The target is the UPF0587 protein C1orf123 homolog from Schistocephalus solidus.

Target sequence: MPVYDLEFSAKLENISEVVPFGADFRWYIQVKCTSCNEVHEDWVYLCEGDRVPLKGSRSSTNLKLKCKFCSRENSADIVSGSVSPYTDASSEKFSRIMRLDCRGLQPLAFSPRVGWRVTSSASSRVFDDVDLGQSDWTDYDDDGDQCVGVFDVTSRFVSSK

Starting binder sequence: QISARELRRKEFIRKAIAIFKALKRELRRARKRGDEERAEELREYLRILFRMLMRYQEAARKQ

The predicted pose of the binder on its target:
């Protein structure tokens, strides 16, 4: 059962923390089936609040996918307690923000999109529902009288131990 | 005890912040109506203005 770390990196200007906010946050990923190595054609998402029953089991999963090429039923779960903020201490460096437990899937890419919470280091002002799916995000912190920004957003999946 | 040069600099920064906020409002409107071409243009303007504001605010802290 392979586990993958989602590592996130960004350049933070006058920002102390970037965090995916809320149980309804959608983690959009690109995946492939490990049985036949075919890449799933659409972006799929996981949400911590989603529970899909597993066939022949009392347990459930965040994401269930049937491979269109080999018909294998695959799944993925967000590892409980693995979601972490990205902080200014890690600016311009990769830091793990989430872990996936995959069954028959290999995650290939992450699309950050919307729903992020960003906190100013100048005043602790919070910006909600931030879109990090574009090249960058900037705003003005009136409380701290400073412009703030998140730049060079990038991410990768790394096999966990 | 503020010099004329310092007053002009402060006025310029104040106007630049006002323009930044106006561009953020317009970006919100463009995104709401699905005008992605305009949204990208506005993000480029905001990047330029952001860099300028950071340079001026850095210079002010060194005074």
């Amino acid at each position: 059962m392979p586990v993958y770390d989602l590592e996130f990196s960004a350049k933070l200007e006058n920002i102390s923390e970037v965090v995916p906010f809320g149980a309804d946050f959608r983690w959009y990923i690109q995946v492939k089936c490990t049985s036949c190595n075919e890449v799933h054609e659409d972006w799929v998402y996981l949400c911590e609040g989603d529970r899909v029953p597993l066939k022949g089991s009392r347990s459930s999963t965040n994401l269930k996918l049937k491979c269109k090429f080999c018909s294998r039923e695959n799944s993925a779960d967000i590892v409980s307690g693995s979601v972490s903020p990205y902080t200014d201490a890690s600016s311009e460096k990769f830091s793990r923000i989430m872990r996936l437990d995959c069954r028959g899937l290999q995650p290939l890419a992450f699309s950050p999109r919307v729903g992020w919470r960003v906190t100013s280091s100048a005043s602790s002002r919070v910006f909600d529902d931030v879109d990090l799916g574009q090249s960058d995000w900037t705003d003005y912190d009136d409380d701290g009288d400073q412009c703030v920004g998140v730049f060079d957003v990038t991410s990768r999946f790394v096999s966990s131990k | 005890q503020i010099s004329a040069r310092e007053l002009r600099r402060k006025e310029f920064i104040r106007k630049a912040i006002a323009i930044f906020k106006a561009l953020k409002r317009e970006l919100r409107r463009a995104r709401k109506r699905g005008d992605e071409e305009r949204a990208e243009e506005l993000r480029e303007y905001l990047r330029i203005l952001f860099r300028m504001l950071m340079r001026y605010q850095e210079a002010a802290r060194k005074q």

All structures and binding effects described here are model predictions, and experiments might show otherwise.

The first candidate, K24L/R31K, is predicted to stabilize the complex. In the binder's first helix, Lys24 gives up a salt bridge to target Asp139 and a hydrogen bond to the Thr138 backbone. Leucine still lies against both residues and also reaches Tyr140, while Lys31 preserves the bridge to target Asp131. Binder Arg28 takes over pairing with Asp139, and Phe20 gains contact with target Cys147, so packing may improve without sacrificing charge pairing. This design becomes the baseline.

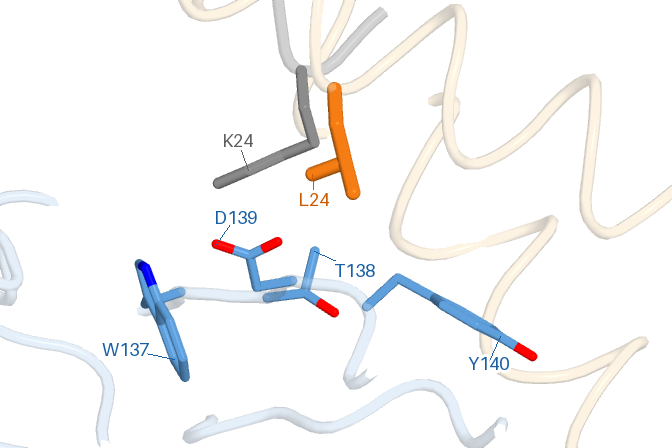
K24L beside target Thr138, Asp139 and Tyr140, with the old side chain gray, the new one orange and target residues blue. Throughout, dashed lines are the polar contacts of just the one model drawn; the text goes by what most predictions agree on, which may be fewer bonds.

R28N/F50M is expected to reduce affinity sharply. Neutral Asn28 cannot form the salt bridge to target Asp139. In the second helix, Phe50 spans target Glu13, Cys147, Val148, Gly149 and Phe151, whereas methionine misses Glu13 and Gly149. A flexible chain probably covers these strands less well than a flat ring.

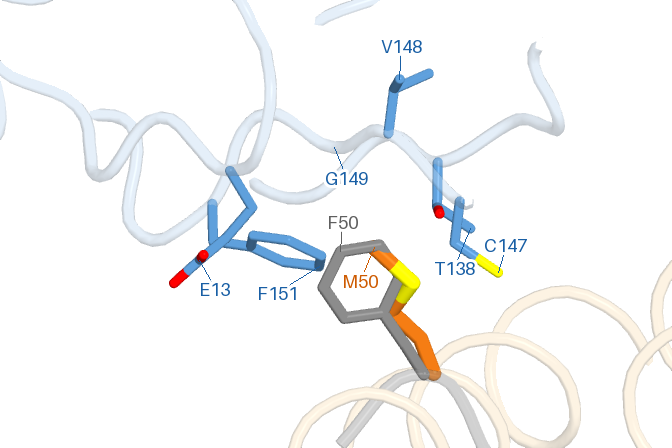
F50M with target Glu13, Cys147, Gly149 and Phe151.

With R43D/R47P, the complex is predicted to be strongly destabilized. These second-helix positions lose their contact with target Gln134 and salt bridge to Asp136, respectively, and the binder shifts. Aspartate brings negative charge toward an acidic loop, and proline tends to disrupt helices, so either could be responsible.

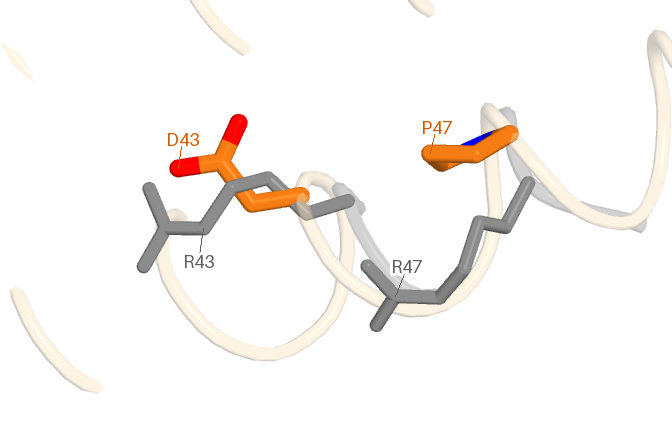
R43D/R47P, with the old binder overlaid on the new pose.

F50L/M54I is expected to hurt considerably. Leu50, though hydrophobic, loses the ring's contacts with target Glu13 and Gly149. One helical turn away, Ile54 touches Glu13 in place of the Cys147 that methionine reached, which apparently does not compensate.

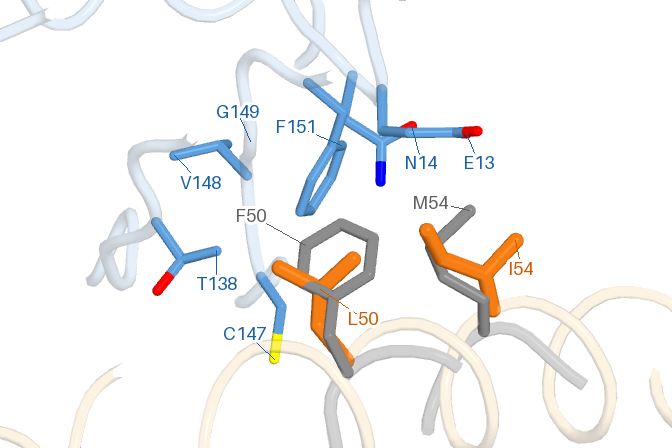
F50L/M54I near target Glu13, Cys147, Gly149 and Phe151.

A large drop in affinity is predicted for F20V/L24M. In the baseline, binder Phe20 and Leu24 together cover target Thr138, Asp139 and Tyr140. Valine may be too short to replace the ring, but the candidate has no reliable pose from which to read new contacts.

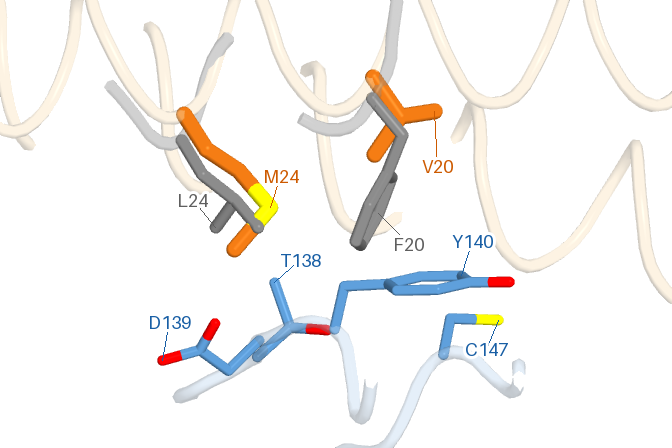
F20V/L24M overlaid on the baseline pose, with target Thr138, Asp139, Tyr140 and Cys147.

K21T/L53A is predicted to destabilize the complex markedly. Thr21 still rests on target Tyr140 but lacks lysine's salt bridge to Asp142. Ala53 falls short of target Cys147, and binder Met54 also loses touch with it. Both the missing charge and the thinner packing plausibly contribute.

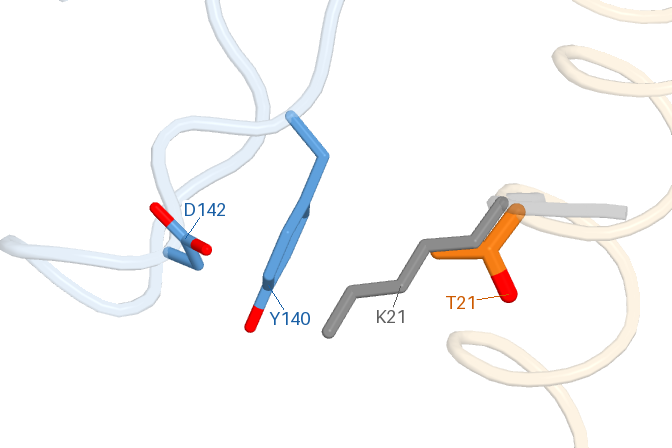
K21T next to target Tyr140 and Asp142.

For F50Q/L53Y, affinity is expected to fall steeply. Gln50 forms a hydrogen bond to target Thr138 but gives up Glu13, Val148 and Gly149, while Tyr53 simply keeps leucine's contact with Cys147. The polar bond seems a poor exchange for broad aromatic packing.

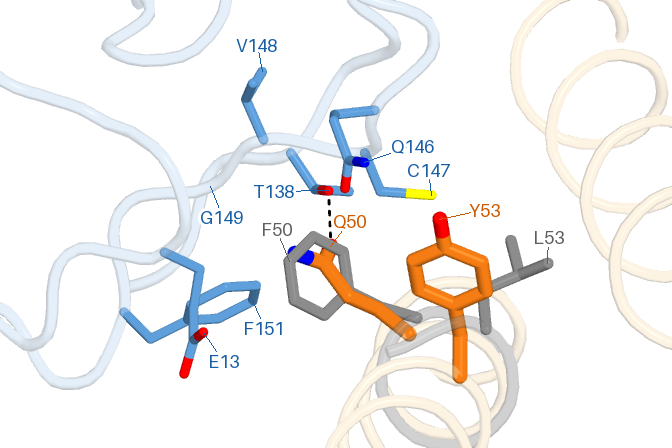
F50Q/L53Y with target Thr138, Cys147, Val148 and Phe151.

K21E/F50S is expected to hurt badly. No dependable pose emerges, so the explanation rests on chemistry. Glutamate puts a negative charge where lysine paired with target Asp142, and serine is far too small to cover the surface under binder Phe50.

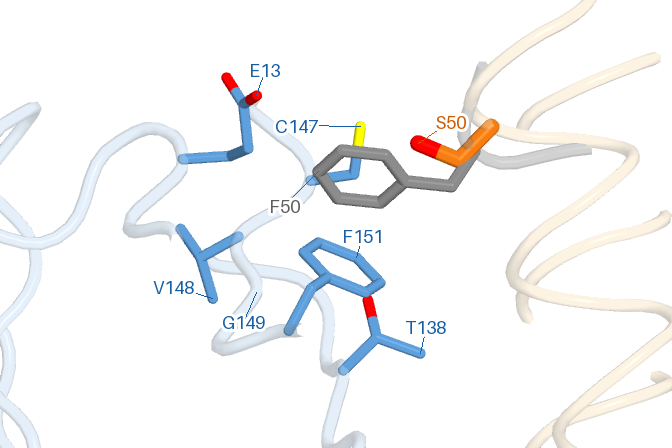
F50S overlaid on the baseline pose, with target Glu13, Cys147 and Phe151.

The candidate F20D/F50V is predicted to destabilize the complex severely. Asp20 retains only target Cys147, losing the stretch from Thr138 to Tyr140. Val50 touches target Thr138, Cys147 and Phe151 but misses Glu13, Val148 and Gly149. Removing both rings probably strips the interface of its hydrophobic center.

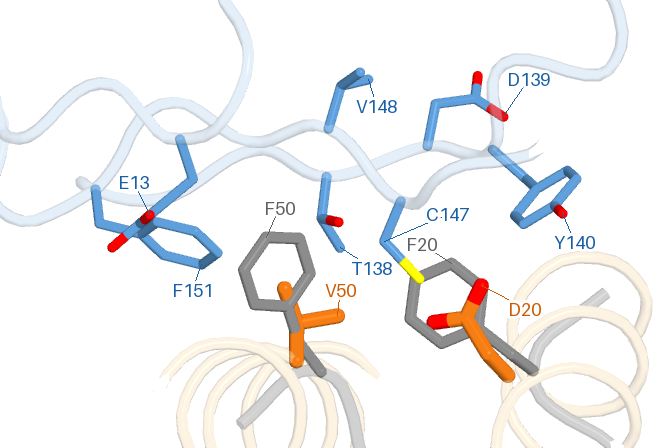
F20D/F50V among target Thr138, Tyr140, Cys147 and Phe151.

Much lower affinity is expected from R47V/L53R. Val47 lies against target Asp136 and Phe151 without arginine's salt bridge, and Arg53 only grazes Gln146 and Cys147, where leucine had packed on the cysteine. Binder Arg51 forms new bridges to target Asp136 and Asp152, but these apparently cannot offset the losses.

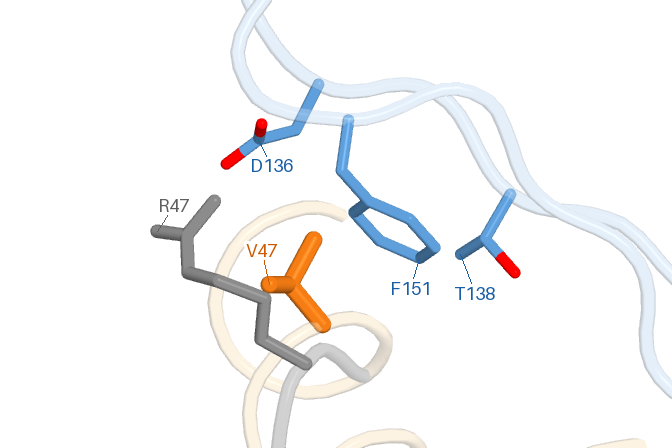
R47V beside target Asp136, Thr138 and Phe151.

F20L/R28N is predicted to be strongly destabilizing. Leu20 keeps only target Thr138 from the ring's footprint, and Asn28 exchanges the Asp139 bridge for contact with Gln134. The binder shifts, separating its Lys21 from target Asp142 and bringing its Arg51 near the like charge of target Lys11. The original residues may help hold the binder in register.

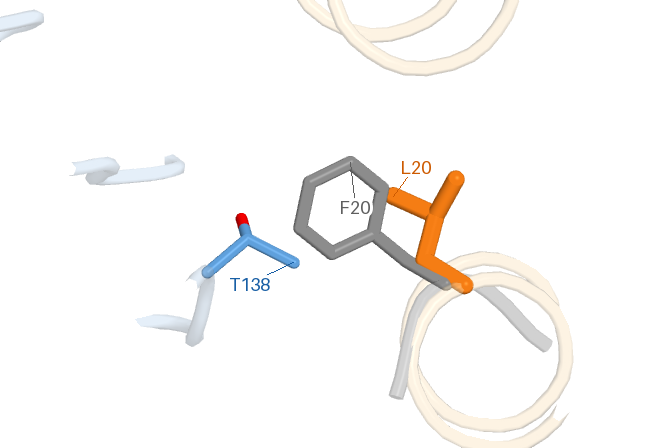
F20L near target Thr138, with the old binder overlaid on the new pose.

R43E/F50Y is expected to reduce affinity greatly. Glu43 only brushes target Gln134, on which arginine had rested, and may be repelled by nearby aspartates. Tyr50 keeps most of phenylalanine's contacts and hydrogen-bonds to target Glu13, but loses Gly149. The hydroxyl may fit poorly, though the charge reversal could equally explain the result.

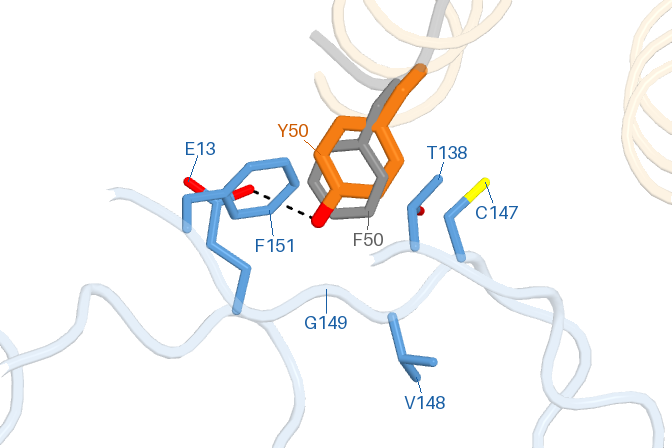
F50Y with target Glu13, Cys147, Gly149 and Phe151.

R14E/L24R is expected to hurt. Binder position 14 has no lasting target contact before or after. Arg24 behaves like the original lysine, bonding to the target's Thr138 backbone and Asp139, while the Arg28 bridge and Phe20's contact with target Cys147 disappear. This reversal suggests that leucine suits position 24 better, although Glu14 may also matter.

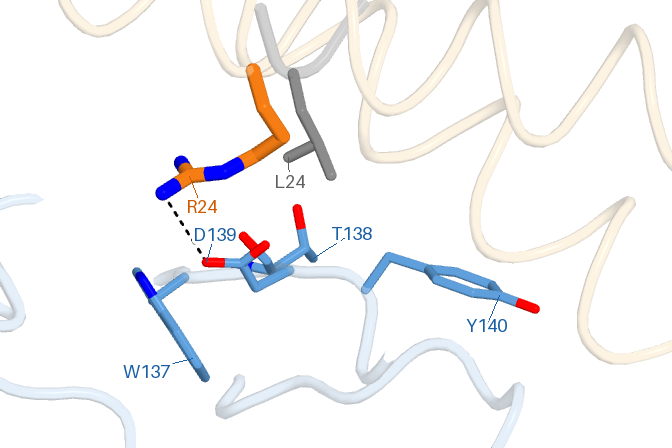
L24R beside target Thr138, Asp139 and Tyr140.

For K21Y/L46N, the prediction is a much less stable complex. Tyr21 stays on target Tyr140 but replaces the Asp142 salt bridge with a hydrogen bond. Asn46, in the second helix, scarcely reaches target Thr138, against which leucine had packed. Binder Arg28 also loses its bridge, so both charge pairing and nonpolar cover appear to suffer.

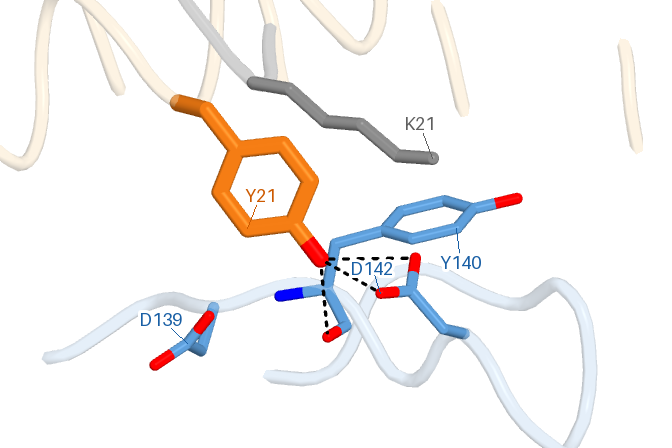
K21Y with target Asp139, Tyr140 and Asp142.

A16L/M54N is predicted to enhance affinity. Binder position 16 makes no steady target contact as either residue. Asn54 keeps methionine's contact with target Cys147 and adds hydrogen bonds to Asn14 and Gln146, while binder Gln57 gains bonds to target Tyr140 and the Cys147 backbone. This polar network is the likelier explanation, though Leu16 could help indirectly. Both substitutions join the baseline.

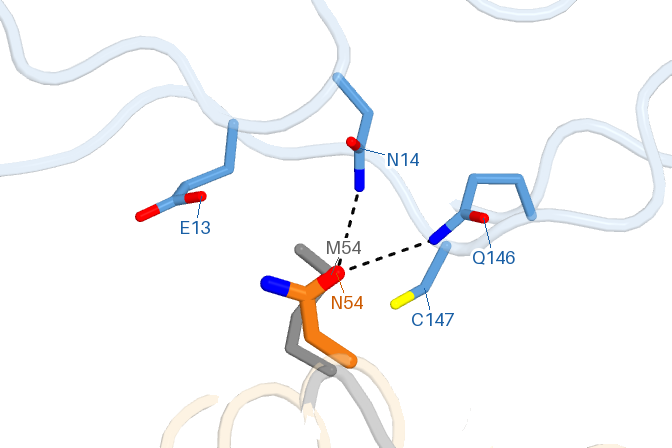
M54N among target Asn14, Gln146 and Cys147.

Against this new baseline, R28H/K31I is predicted to destabilize the complex. The salt bridges to target Asp139 and Asp131 vanish, and neither replacement holds a target contact. Mostly neutral histidine and nonpolar isoleucine presumably offer these carboxylates little.

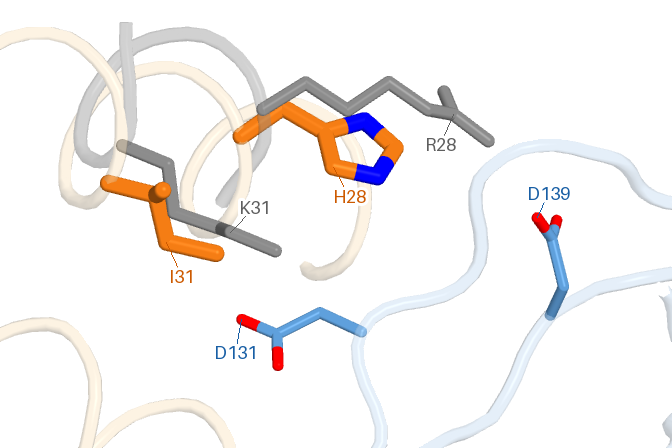
R28H/K31I with target Asp131 and Asp139.

R43V/R61E is expected to hurt substantially. Val43 touches target Asp136 instead of Gln134, and Glu61, near the end of the second helix, loses arginine's hydrogen bond to target Gln146. Binder Asn54 also parts from Gln146 and Cys147. A frayed polar network and reduced positive charge are both plausible causes.

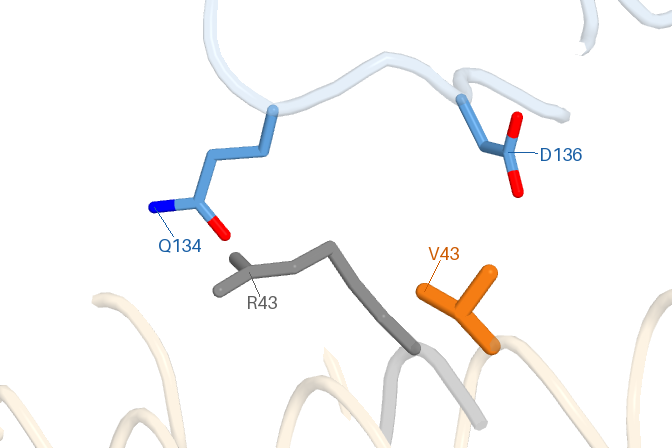
R43V near target Gln134 and Asp136.

The best design carries A16L/K24L/R31K/M54N. It is predicted to bind far more strongly than the starting binder, and its interface is modelled with confidence.

Final binder sequence: QISARELRRKEFIRKLIAIFKALLRELRRAKKRGDEERAEELREYLRILFRMLNRYQEAARKQ

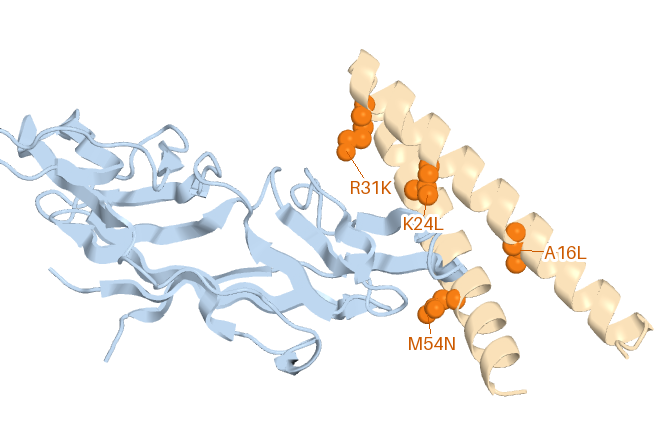
The final complex, with the target pale blue, the binder pale orange and the substituted side chains as orange spheres.

Because substitutions come in pairs, preferences at single positions remain inferences. The predictions favor an aromatic center, with binder Phe20 on target Thr138 to Tyr140 and Cys147, and Phe50 across target Glu13, Cys147 to Gly149 and Phe151. Every candidate that replaces either ring fares much worse, even with another hydrophobic residue. Around them, the favored design places nonpolar Ile17, Leu24, Leu46 and Leu53 against target Tyr140, Thr138 and Cys147.

At the acidic rim, the predictions favor long, positively charged binder side chains: Lys21 for target Asp142, Arg28 for Asp139, Lys31 for Asp131 and Arg47 for Asp136, with Arg43 resting on Gln134. Near target Asn14 and Gln146, they favor hydrogen-bonding partners, supplied by binder Asn54, Gln57 and Arg61. They disfavor shrinking the central side chains, neutralizing or reversing the rim's positive charges, and placing proline within a contacting helix.